# Reading a nanobody's interface with a FeoA-like domain

The starting design is a 124-residue nanobody that sits with all three CDR loops against its target, a ferrous iron transporter FeoA-like domain-containing protein from Bacteria candidate phyla.

Target: MMDVTPLASLMPGQAGVIAELHGDDSLRVRLMEMGLIRGETVHVLKYAPLGDPVELDIAGYHLSIRKGDAQRILVSPTGQPTR

Starting nanobody: QVQLQESGGGLVQTGGSLRLSCKASGRTVRILNMAWSRQAPGKQREFVASINLNVGTTYYSGSVKGRFTVSRDNAKETVYLQMNDLKPEDSAVYYCAAFRGGLGREDLDLYEYWGRGTQVTVSS

Backbone model:
């Protein structure tokens, strides 16, 4: 069984592979449209000064999402941070 | 990097139909949105239609809505533009474009990769 954690629990420089998307249908569709789908590797780049939003790298593209949305994305942490 | 190749253009009479294809090849980056644009001589490039490759959500310019349909075949890495009820004002070079982000829609300035275009000519 793979351990999962919310994406919002990762620190800058950490990464994870998306395992589950929680939330209502409209939120999950919006996340999928932005490329946040099962099997994708997401790197946390930084949090804004007030902790929201979080800036991510996914497939070489920088994306900012709200921390609340990142809490609904469950990932399996990877052992290799990105630069 | 991605290479885009349009095909299916040609000469057609008013009221006719054409189907354009855009094949994406050589993909070393993930593409989430693809769009069709067009440019007639002496006019600015204009948005025609777009599709999100993960969900299939589509957007159309007002001038083509109801007449054109964009669709995708992810297994073939191809998007299509079905153009029905063609009018002389639809004559243009049609370009395929691709964007790594999820929210490109009608904002052509966001699209990072562009095809070479295919000519569509609608005669009276």
């Amino acid at each position: 069984m793979m351990d999962v954690t919310p994406l919002a629990s990762l620190m800058p420089g950490q990464a994870g592979v998306i395992a589950e998307l929680h939330g209502d249908d409209s939120l999950r569709v919006r996340l999928m449209e932005m490329g946040l789908i099962r099997g994708e590797t997401v790197h946390v780049l930084k949090y804004a000064p007030l902790g929201d939003p979080v800036e991510l790298d996914i497939a070489g593209y920088h994306l900012s999402i709200r921390k609340g949305d990142a809490q609904r994305i469950l990932v399996s942490p990877t052992g290799q941070p990105t630069r | 990097q991605v290479q885009l190749q349009e095909s299916g253009g040609g000469l057609v009479q008013t009221g006719g139909s054409l189907r354009l294809s855009c094949k994406a090849s050589g993909r070393t980056v993930r593409i989430l949105n693809m769009a069709w644009s067009r440019q007639a001589p002496g006019k600015q490039r204009e948005f025609v239609a777009s599709i999100n490759l993960n969900v299939g959500t589509t957007y159309y310019s007002g001038s083509v809505k109801g007449r054109f349909t964009v669709s995708r075949d992810n297994a073939k890495e191809t998007v299509y533009l079905q153009m029905n009820d063609l009018k002389p004002e639809d004559s243009a070079v049609y370009y395929c474009a691709a964007f790594r982000g999820g929210l490109g829609r009608e904002d052509l300035d966001l699209y990072e990769y562009w095809g070479r275009g295919t000519q569509v000519t609608v005669s009276s």

Structures and outcomes here all come from computation, with nothing measured in the lab. Numbering runs sequentially along each chain, not by an antibody scheme.

In CDR1, binder R30 forms a salt bridge with target E40, and binder L32 lies against target M34 and G35. CDR2 meets the helix carrying target V29, M32 and E33. In CDR3, binder F99 and R100 rest against target Y61. Substitutions always refer to the binder, and each variant is compared with the parent sequence, the best design so far.

## The loops around the target helix

Q: What does L32→T/V55→G/F99→L/G101→L do?

A: It brings a large predicted loss, with no reliable pose. Binder L32, V55 and F99 all shrink, plausibly stripping nonpolar cover from both the target's helix and its Y61.

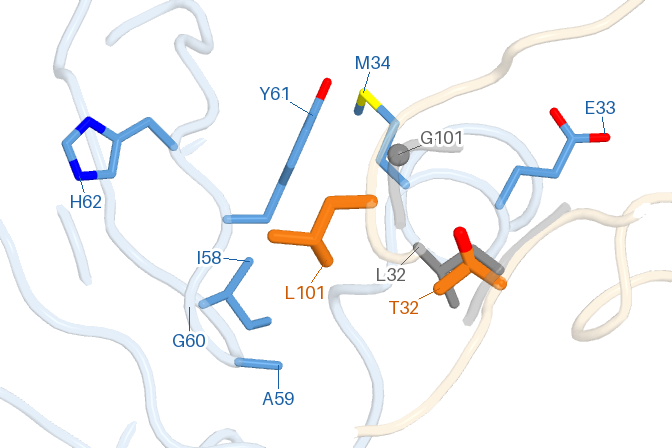
G101→L and L32→T overlaid on the parent's pose near target M34 and Y61, with old side chains gray, new ones orange and target residues blue. Each close-up shows one of several predicted models, with close polar atoms joined by dashes; the description keeps to bonds found in a majority of the models.

Q: How does L32→M/V55→R fare?

A: It is a far poorer predicted binder and finds no settled position. Binder V55 touches target V29, M32 and E33, a partly greasy patch that may not suit a long, charged arginine, though L32→M could also contribute.

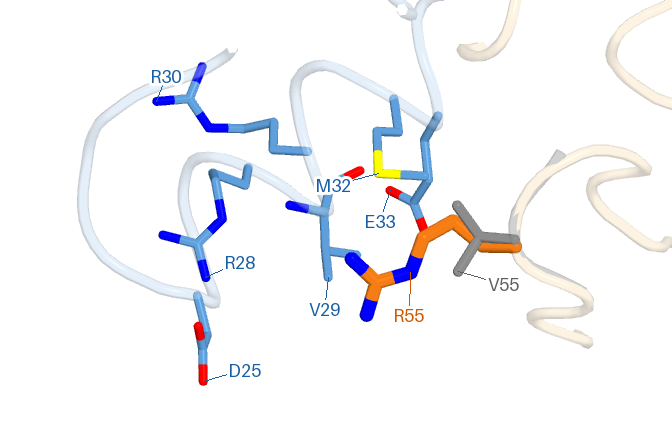
V55→R overlaid on the parent's pose near target V29, M32 and E33.

Q: What about L32→T/N52→R/N54→S/G102→I?

A: The predicted loss is large, and the placement uncertain. Binder N52 and N54 hydrogen-bond to the backbone of target E33 and M32, respectively. Such bonds need exact reach, which the replacements may lack.

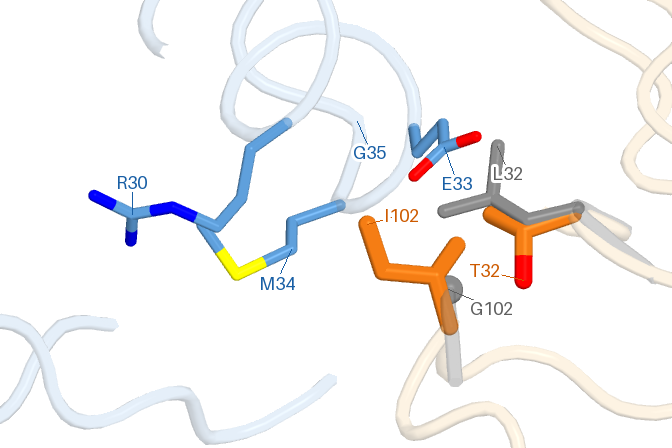
G102→I and L32→T overlaid on the parent's pose near target E33, M34 and G35.

Q: And R100→P/G102→L in CDR3?

A: Predicted binding falls sharply, leaving no dependable pose. Proline removes the long binder side chain lying against target Y61, while leucine adds bulk where glycine grazes target E33 and M34. Either might upset the loop.

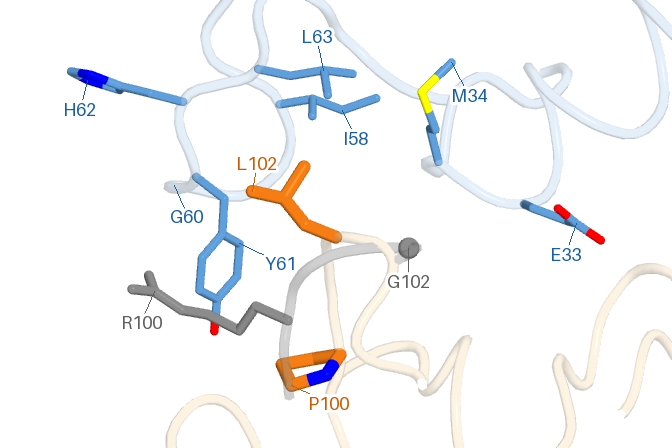
G102→L and R100→P near target E33, M34 and Y61.

Q: What happens with N54→M/V55→Y in CDR2?

A: This is a much poorer predicted binder, without a convincing pose. Methionine cannot make binder N54's side-chain hydrogen bond to target M32, and tyrosine may crowd the helix where valine fits.

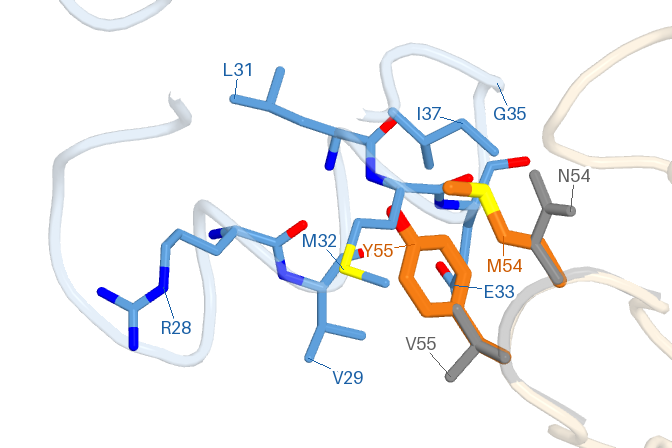
V55→Y and N54→M overlaid on the parent's pose near target V29, M32 and I37.

Q: How does V55→I/G101→P compare?

A: It gives a predicted loss, and its pose is unresolved. Isoleucine adds just one carbon beside the target helix, whereas proline stiffens CDR3 near target Y61. Their effects cannot be separated.

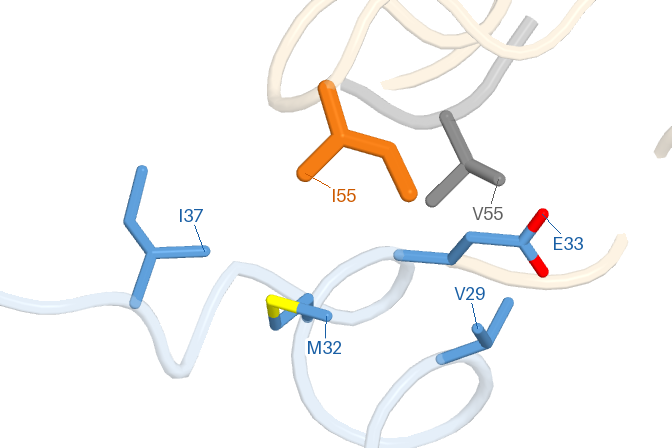
V55→I near target V29, M32 and E33.

Q: What comes of L32→F/F99→E/R100→E/G101→P?

A: The variant is a poorer predicted binder with no trustworthy pose. Both binder side chains resting against target Y61 become acidic, probably a worse match for an aromatic ring, though the other substitutions may matter too.

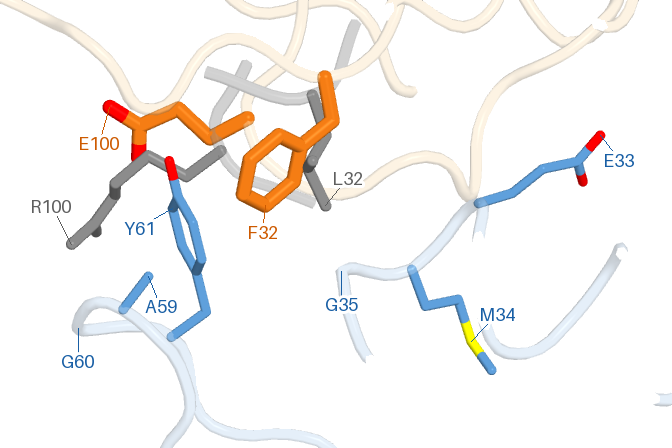
L32→F and R100→E near target M34, G35 and Y61.

## CDR2 beside target M32 and E33

Q: What does T57→R do by itself?

A: It yields a predicted gain. Binder T57's hydrogen bond to target E33 becomes a salt bridge, and pairing opposite charges likely explains the improvement. This variant becomes the parent sequence.

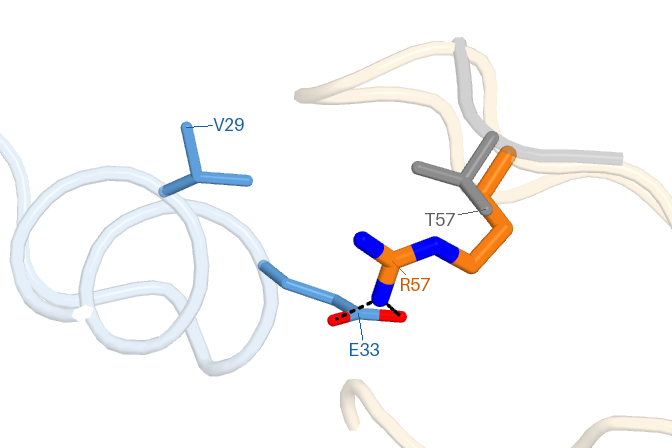
T57→R near target V29 and E33.

Q: What does M34→V/N54→I make of that parent?

A: A better predicted binder, so both substitutions carry forward. Binder position 54 trades its backbone hydrogen bond for nonpolar contact with target M32, a natural partner for isoleucine. Binder position 34 has no lasting target contact before or after, but an indirect contribution remains possible.

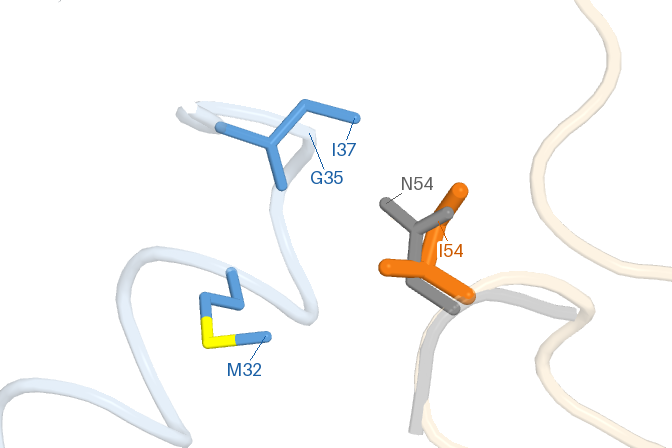
N54→I near target M32, G35 and I37.

## From the helix across to target Y61

Q: What is the effect of G101→R alone?

A: A large predicted loss follows, and the pose becomes unreliable. Binder G101 only brushes target Y61, so lost contact explains little. Arginine may be hard to accommodate among this parent's CDR3 side chains.

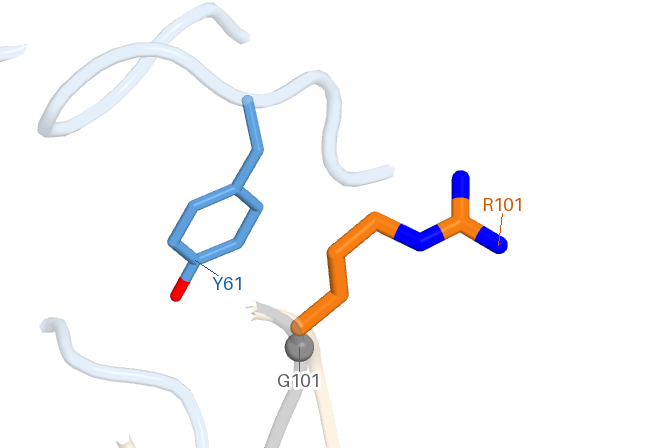
G101→R beside target Y61.

Q: And L32→Y alone?

A: Predicted binding drops steeply, with no clear pose. Binder L32 sits against target M34 and G35, where the helix gives way to a loop. That spot seems to suit leucine's shape better than a larger ring with a polar tip.

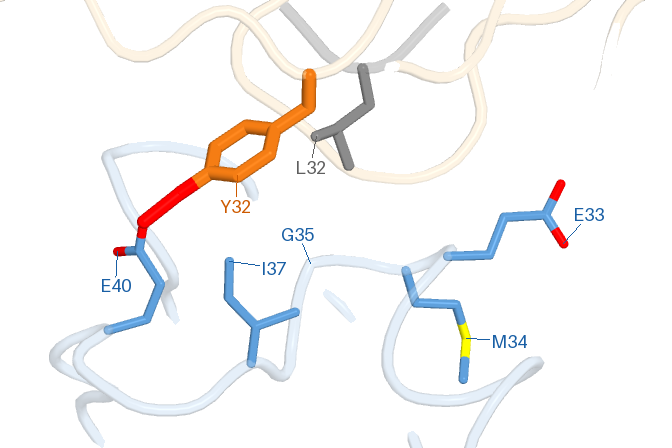
L32→Y near target M34, G35 and I37.

Q: How does L32→Y/N52→Y/I54→V/Y59→M turn out?

A: It is a far poorer predicted binder and cannot be placed with confidence. L32→Y is already costly alone. The variant also replaces binder N52, the hydrogen-bond partner of target E33's backbone, and trims the side chain touching target M32.

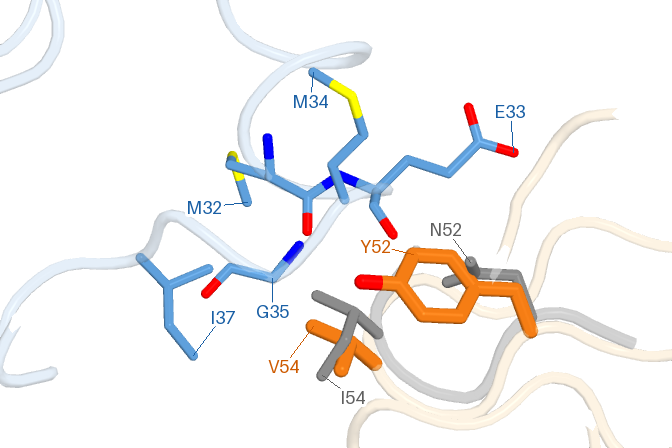
N52→Y and I54→V overlaid on the parent's pose near target M32 and E33.

Q: What about R57→K/G102→D?

A: The result is a large predicted loss and an undefined pose. Lysine keeps the charge behind binder R57's salt bridge but changes its geometry. Aspartate puts a negative charge near target E33, which may repel it.

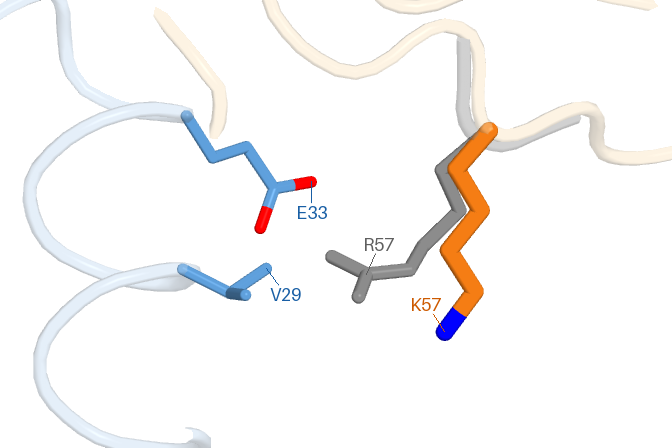
R57→K overlaid on the parent's pose near target V29 and E33.

Q: What does F99→Q/G101→R do?

A: It produces a predicted loss, though the complex holds a pose. Binder R101 now lies against target Y61, while Q99 gives up phenylalanine's contact there. Removing the ring may make room for arginine without fully repaying the lost aromatic contact.

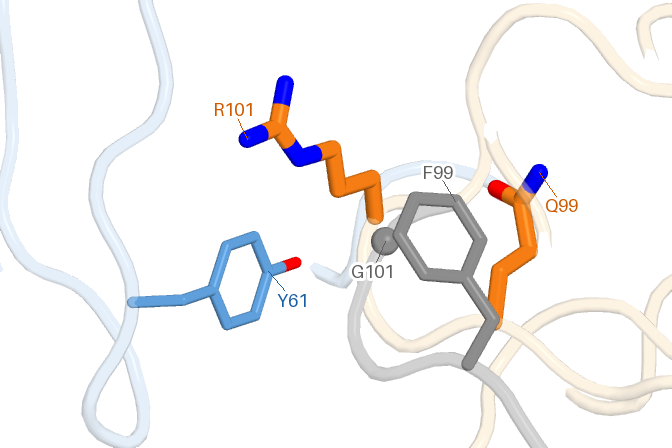
G101→R and F99→Q beside target Y61.

Q: How does N33→T/L53→S/G101→P/D109→G fare?

A: It is a much poorer predicted binder, with no secure pose. Binder N33, L53 and D109 lack steady target contacts, and G101 only skims target Y61. The contacts do not explain this outcome, although altered loop shapes might.

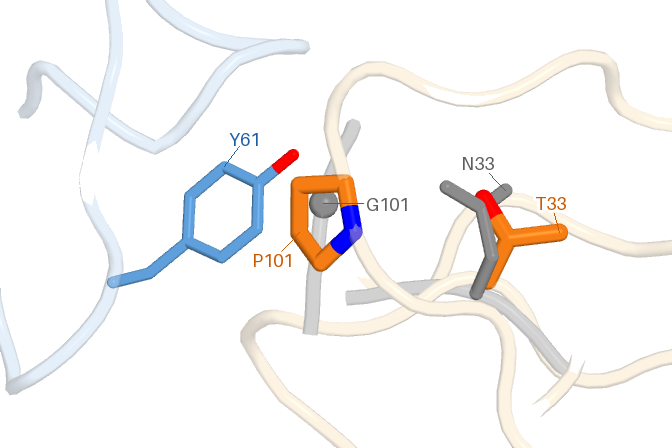
G101→P and N33→T overlaid on the parent's pose near target Y61.

Q: What happens with R57→T/F99→K/G101→P/L103→P?

A: The predicted loss is large, and no firm pose emerges. Threonine cannot keep the salt bridge to target E33, and binder L103, which also touches E33, is replaced. Two new prolines may also distort CDR3.

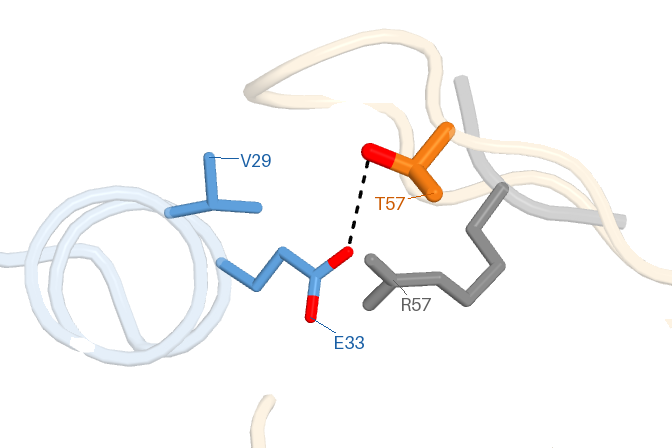
R57→T near target V29 and E33.

Q: And with R57→S/F99→Q/G101→R/L103→S?

A: The predicted gain is large, and this becomes the parent sequence. Binder S57 hydrogen-bonds to target E33 in place of the salt bridge. Binder position 103 shifts its contact from target E33 to M34, R101 lightly touches target M34, Y61 and L63, and Q99 has no steady contact. Binder R30 loses touch with target G35, as does binder I54 with target M32.

Since F99→Q/G101→R gives a predicted loss on the same parent, adding the serines reverses the outcome, though neither is tested alone. Smaller side chains may let the loops settle differently, but the contacts do not account for so large a gain.

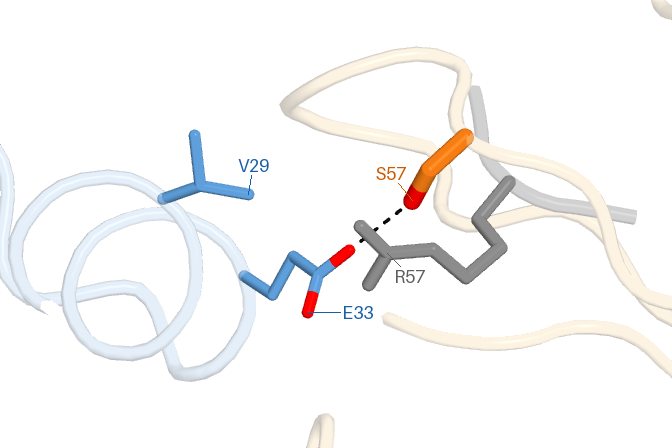
R57→S near target V29 and E33.

Q: What does R30→W/L32→I/N52→R/S103→Y do?

A: It makes a far poorer predicted binder with no credible pose. Tryptophan cannot form binder R30's salt bridge to target E40. Both binder side chains resting against target M34 also change, as does the one bonded to target E33's backbone, so no single cause stands out.

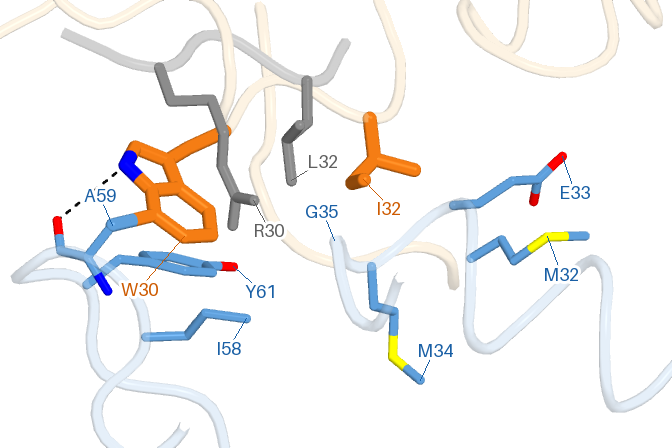
R30→W and L32→I near target M34, G35 and A59.

## The whole interface

The best design carries M34→V/N54→I/T57→S/F99→Q/G101→R/L103→S relative to the start. It is a far better predicted binder, with a confidently modelled interface.

Final nanobody: QVQLQESGGGLVQTGGSLRLSCKASGRTVRILNVAWSRQAPGKQREFVASINLIVGSTYYSGSVKGRFTVSRDNAKETVYLQMNDLKPEDSAVYYCAAQRRGSGREDLDLYEYWGRGTQVTVSS

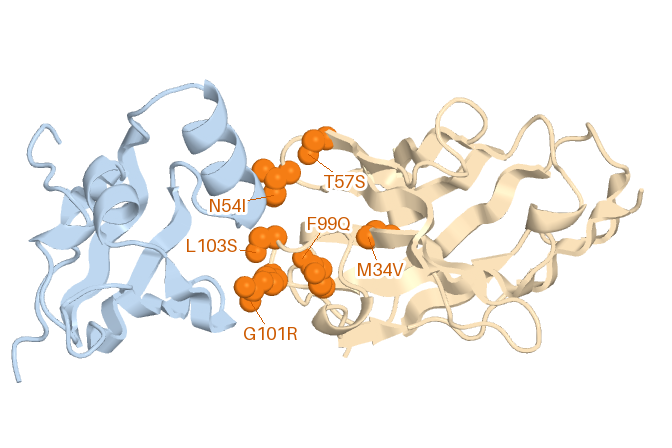
The final complex, with the target pale blue, the binder pale orange and side chains that differ from the start shown as orange spheres.

The predictions favor an interface centered on target E33 and M34. For E33, that means asparagine at binder position 52 to reach the backbone and a hydrogen-bond donor at 57. Arginine there improves on threonine, yet the best combination uses serine, so a salt bridge appears optional. Target M34 is met by binder L32 and the small S103, while the compact, nonpolar binder V55 covers target M32 and E33.

On the flanks, the predictions favor keeping binder R30 for its charge pairing with target E40 and contact with target A59, and binder R100 against target Y61. Arginine at binder position 101 is favored only alongside Q99, S57 and S103.

The clearest things to avoid are tyrosine at binder position 32 and G101→R on its own. Every variant that replaces binder R30, N52, V55, R100 or G102, or puts proline into CDR3, also shows a predicted loss, but those substitutions always come with others, so the warning is less certain.